Target, a LytTR family DNA-binding domain-containing protein from Spirosomataceae: MKITNNDPEESSLCRSISVHCVNSTISLSPPDITCMEGEGNYTYIYTYSGKKYLVPKTIKNLHTHLNNDDDFIRVHKSYLINTNHIVDYTDVDRTIKMAGGKEVYISRRKSKEINRKLSNVL

Starting nanobody, numbered sequentially along the chain: QVQLQESGGGLVQAGGSLRLSCAASGSTSNINRMDWDRQAPGKQRELVATIIGSGSTPYADSVKGRFTISRDNAKNTVYLQMNSLKPEDTAVYYCNAHVRRGRGSLGEYWGQGTQVTVSS

Computed backbone of the complex, before any changes:
Amino acid sequence: MKITNNDPEESSLCRSISVHCVNSTISLSPPDITCMEGEGNYTYIYTYSGKKYLVPKTIKNLHTHLNNDDDFIRVHKSYLINTNHIVDYTDVDRTIKMAGGKEVYISRRKSKEINRKLSNVL
Amino acid sequence: QVQLQESGGGLVQAGGSLRLSCAASGSTSNINRMDWDRQAPGKQRELVATIIGSGSTPYADSVKGRFTISRDNAKNTVYLQMNSLKPEDTAVYYCNAHVRRGRGSLGEYWGQGTQVTVSS
């Protein structure tokens, strides 16, 4: 099914993930998430506004809760990025700058594959 | 080679509304995303609202529910509808385009900015 006036994202704004922080549960909408960074048994979730949340879940678990959204690409064992929020990137760089200020690194071993994926979606 | 021209700024009372426009010209077919940023005197520039090629529109927490970003692709223009304005919304508002520059590369273009002043 196709929607020609491009208004479907507003109808999906109620879709969010609930994450348990140390003292609270936070509701995050996928468009607001810029990237995730693994930290031991925890993950930092970075948002569009520049805030970060530390949650006791793995990146794989969080990506599953996002229904494995293809906008999110694992670029490193420690980084999952939302490709909609890349603000600076070239295919020769191993560093991607995200909206909100976070810089992440592309895996050296998989950089060709990851650069090809990013080239296809950017 | 993208040029951006903002318009629609001005002075408005608290509780009022303004609509900003950002008209894009040049090689606009490669625009990947359009942002509105703002910078108040003595503060860092901050993202306010974004419209992404997929149609997704994230907002800063401080403006959610009050500001709406939209676009008219036929006019290559992005709008920021600002309702329920508060004095803390006073800033220079900048339009920013992120443009694909070939394989795997993004570039960035900025407008000159438009002043929004919200009086109490």

The site takes in the target's Y48 and S49 loop, its loop and strand from T83 to Y89, and its C-terminal helix and tail. Nanobody residues L47, A49, T50 and P58 gather around target Y48, R33 in CDR1 hydrogen-bonds to target N84 and H85, and CDR3 reaches target I86, V87, S119 and L122. All structures and outcomes here are computed, not measured.

The first variant combines R33K with Y59T, and predicted affinity decreases sharply. No reliable binding pose emerges. R33 bonds to the target's N84 backbone and H85, which lysine's single amine may struggle to bridge, but the loss could also come from Y59 in CDR2, which grazes target Y48 and S49.

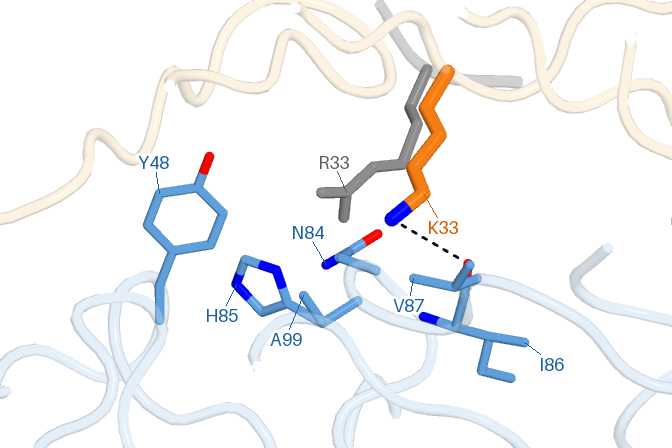
R33K near target N84, H85 and V87, with the old side chain gray, the new one orange and target residues blue. Only one of the repeated predictions is pictured each time, with dashes for its possible hydrogen bonds; the discussion ignores those that don't recur across predictions.

P58L is expected to hurt badly, and the model cannot place the nanobody with confidence. This CDR2 proline rests against target Y48 and H85. Leucine is also hydrophobic, so the ring's compact shape or its restraint on the backbone probably matters.

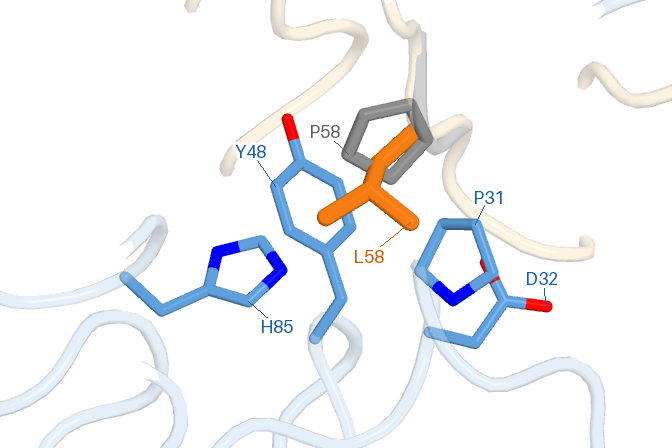
P58L laid onto the earlier pose, with target P31, D32, Y48 and H85.

T50N with R103Y is predicted to be very harmful, leaving the pose uncertain. T50 in CDR2 both hydrogen-bonds to and lies against target Y48, a fit that asparagine may not reproduce. R103 in CDR3 contacts target S119, and either mutation could be responsible.

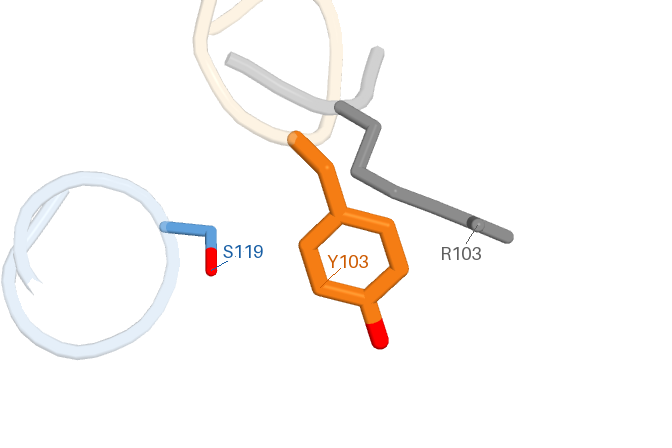
R103Y beside target S119.

With Y59W and R100Y, predicted affinity falls steeply and no dependable complex forms. Tryptophan enlarges a residue at the fringe of the target's Y48 loop, while tyrosine replaces a flexible CDR3 arginine lying against target L122. Either ring may be hard to accommodate.

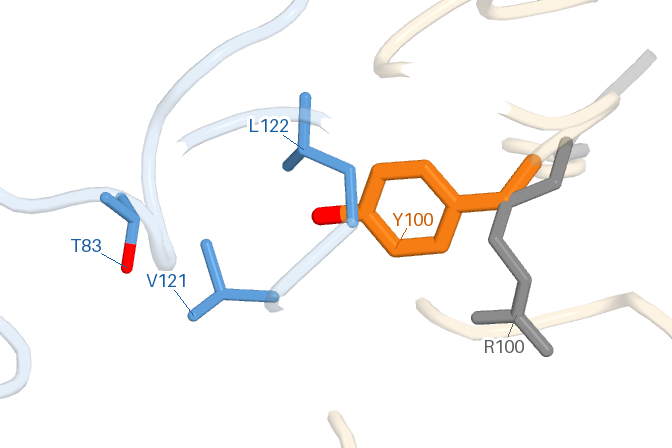
R100Y laid onto the earlier pose, with target T83, V121 and L122.

Pairing N32Y with L106H is expected to hurt greatly, and the binding mode becomes unclear. N32 in CDR1 has no stable contact to lose, whereas L106 in CDR3 leans on target I86. A polar histidine may suit that spot poorly, though the tyrosine could also interfere.

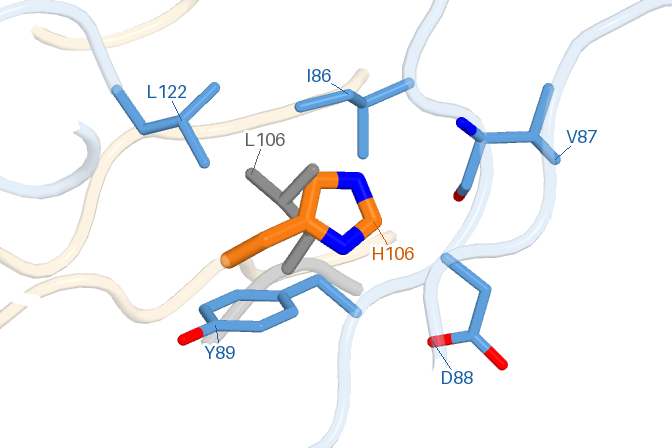
L106H with target I86, V87, D88, Y89 and L122.

With N32R alone, predicted affinity increases, and this variant becomes the parent sequence. Where asparagine makes no lasting contact, arginine hydrogen-bonds to the backbone of target T83 and I86. Its length and multiple donors likely let it reach carbonyls that asparagine cannot.

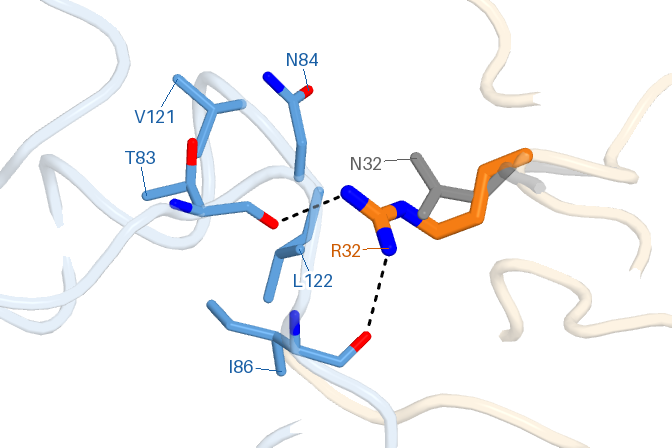
N32R with target T83, N84, I86, V121 and L122.

R32S together with L106Y is predicted to be severely harmful, with no trustworthy pose. Serine is presumably too short to keep arginine's backbone bonds, and tyrosine puts a large ring where leucine meets target I86 and V87. Their effects cannot be separated.

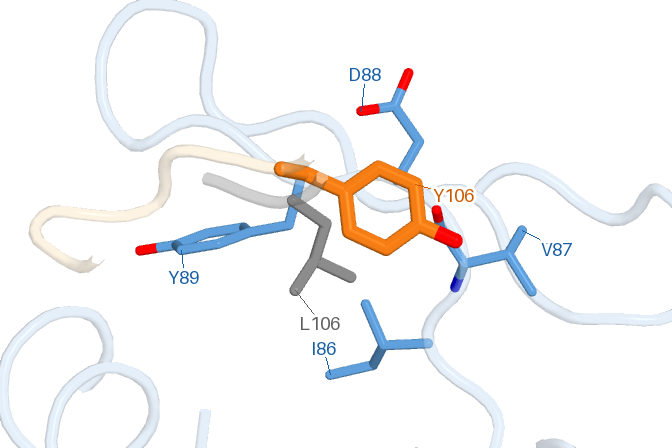
L106Y laid onto the earlier pose, with target I86, V87, D88 and Y89.

H98R and G104F, both in CDR3, lower predicted affinity. Position 98 trades its packing against target V87 for a bond to the I86 backbone. F104, replacing a glycine that only skims the surface, contacts target D91, N115 and S119 and makes a backbone bond with D91, while nanobody E108 picks up V87. These added contacts do not explain the decline.

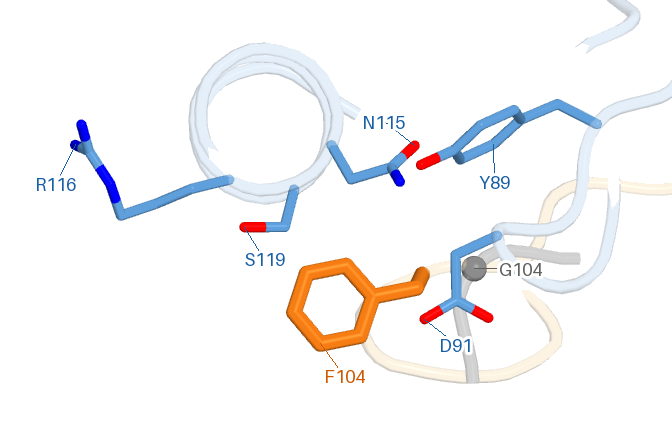
G104F with target Y89, D91, N115, R116 and S119.

S54N with H98N is expected to help, and both enter the parent sequence. N98 keeps histidine's contact with target V87 and adds a hydrogen bond to its backbone, as suits a small amide beside an exposed strand. Position 54 in CDR2 stays peripheral, so N98 is the likelier contributor, though it is not tested alone. Nanobody L106 also gains contact with target L122, while R100 loses a bond to that residue's backbone.

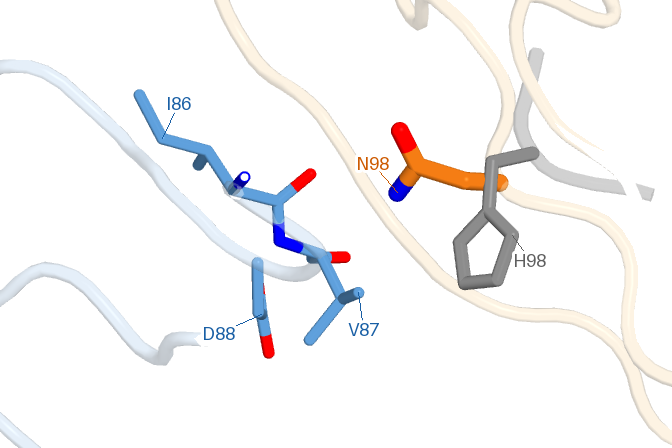
H98N beside target I86, V87 and D88.

R32F plus R33N brings a large decrease in predicted affinity, and the nanobody has no convincing placement. The two arginines bond to target T83, N84, H85 and I86. Phenylalanine has no side-chain donor and asparagine is much shorter, so this network probably cannot survive.

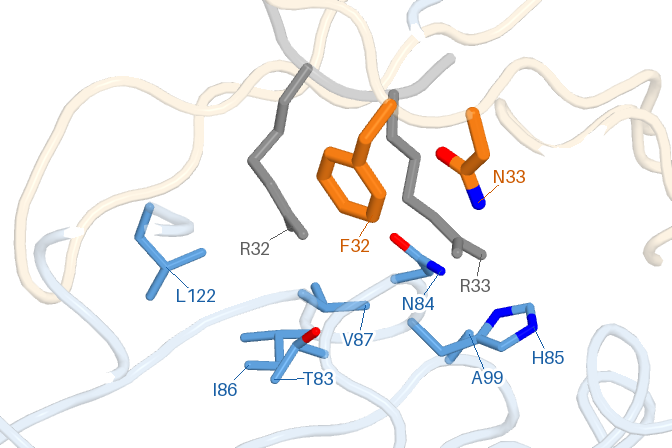
R32F and R33N with target T83 through V87, A99 and L122.

I52K with N54G is predicted to do serious harm, leaving the complex unresolved. Lysine brings a charge to where CDR2's I52 sits against target N84. N54 only brushes target D71 and N84, but glycine there could loosen the loop.

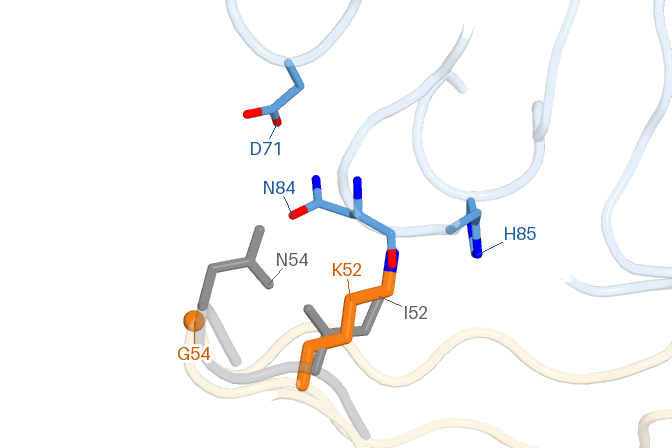
I52K and N54G laid onto the earlier pose, with target D71, N84 and H85.

Predicted affinity decreases with N98Y and L106A. Y98 still touches target V87 but loses the backbone bond. A106 gives up leucine's contacts with target I86 and L122 and its backbone bond with Y89, and nanobody R32 loses its bond to target T83. Together the mutations appear to weaken the hold on the central strand.

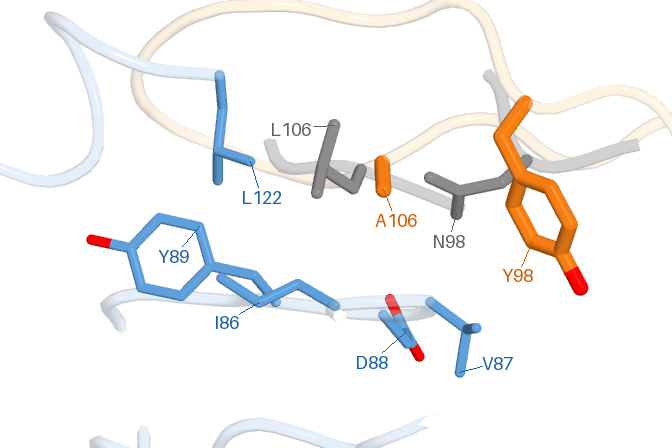
L106A and N98Y with target I86, V87, D88, Y89 and L122.

The variant carrying G104L and G107A is predicted to be helpful and becomes the parent sequence. L104 nestles among target Y89, N115, L118, S119 and L122, plausibly filling a partly hydrophobic space that glycine leaves open. A107 makes no persistent contact, though it could shape CDR3. Nanobody L106 shifts to target D88, giving up I86, L122 and its bond with Y89.

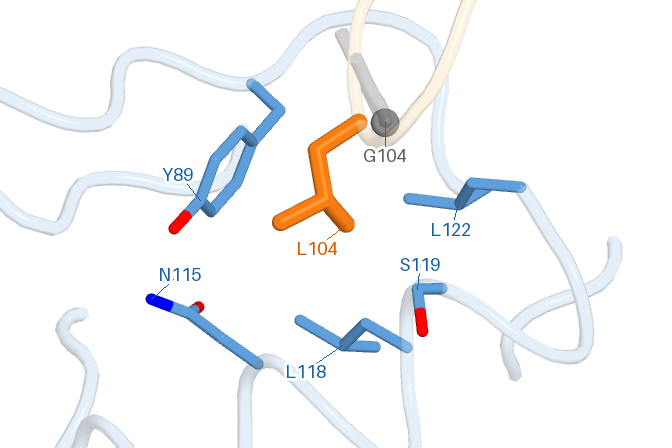
G104L among target Y89, N115, L118, S119 and L122.

T50D with L106T is expected to hurt considerably, and confidence in the pose is lost. Aspartate places a charge against target Y48, where threonine supplies both hydrogen bonding and packing. Threonine at 106 shortens the side chain lying against target D88, so either change may contribute.

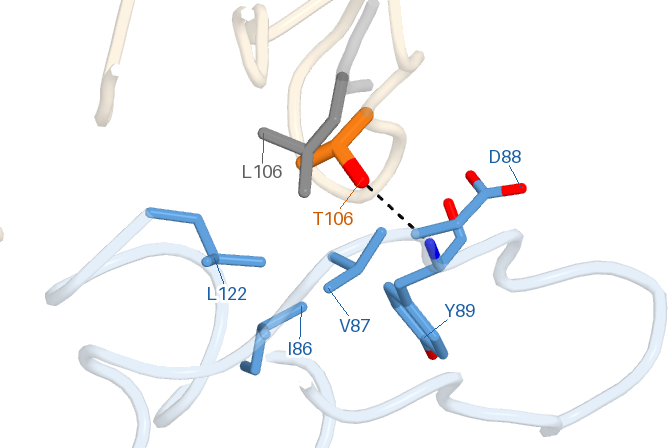
L106T with target I86, V87, D88, Y89 and L122.

For R32Y with S56T, predicted affinity drops markedly. Y32 keeps the bond to the target's I86 backbone and touches L122, but loses the bond to T83. Position 56 in CDR2 contacts target P31 as either residue. The lost bond is a plausible cause, although the contacts alone hardly account for so large a drop.

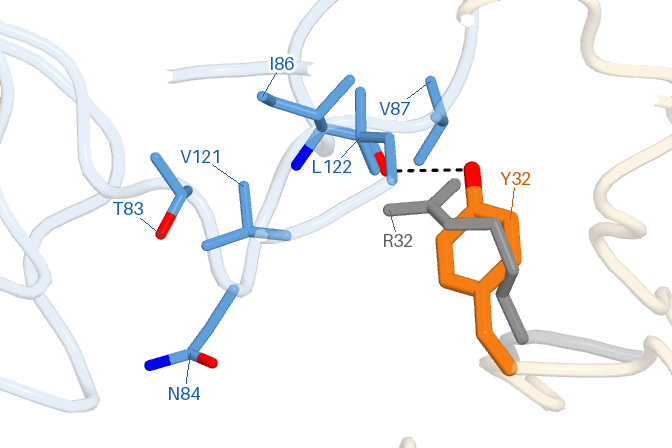
R32Y with target T83, N84, I86, V87, V121 and L122.

M34I with G53R increases predicted affinity, and both are kept. R53 in CDR2 reaches the backbone of target V121, where glycine has no stable contact. Nanobody R32 gains contact with target L122, and R100 bonds to the target's S119 backbone. Better engagement of the tail probably explains the gain, though position 34 in CDR1, without a steady contact before or after, may help indirectly.

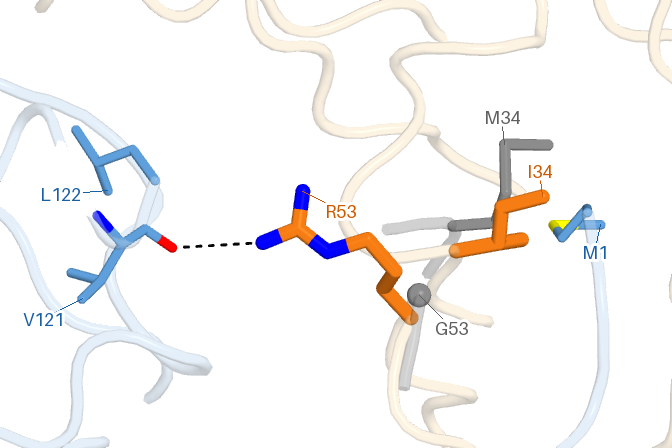
G53R and M34I with target M1, V121 and L122.

This is the best design overall, carrying N32R, M34I, G53R, S54N, H98N, G104L and G107A, with a confidently modelled interface and predicted binding far better than the start.

Final sequence: QVQLQESGGGLVQAGGSLRLSCAASGSTSNIRRIDWDRQAPGKQRELVATIIRNGSTPYADSVKGRFTISRDNAKNTVYLQMNSLKPEDTAVYYCNANVRRGRLSLAEYWGQGTQVTVSS

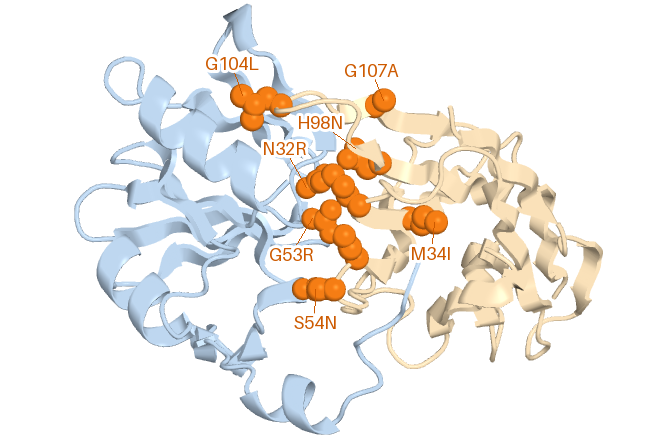
The final complex, with the target pale blue, the nanobody pale orange and side chains that differ from the start as orange spheres.

The predictions favor a binder that offers hydrogen-bond donors to this target's exposed backbone. Arginines at nanobody positions 32 and 33 serve target T83 through I86, a small amide at 98 serves V87, and arginines at 53 and 100 reach S119, V121 and L122. Leucine at 104 suits the space between target Y89 and the C-terminal helix. Around target Y48 and N84, the predictions favor keeping the nanobody's compact T50, I52 and P58, and along the strand, L106.

They disfavor leucine at 58, charges at 50 and 52, replacing the CDR1 arginines, and aromatic substitutions in CDR3. Only the effects of P58L and N32R are isolated, so the other preferences are inferences from paired mutations.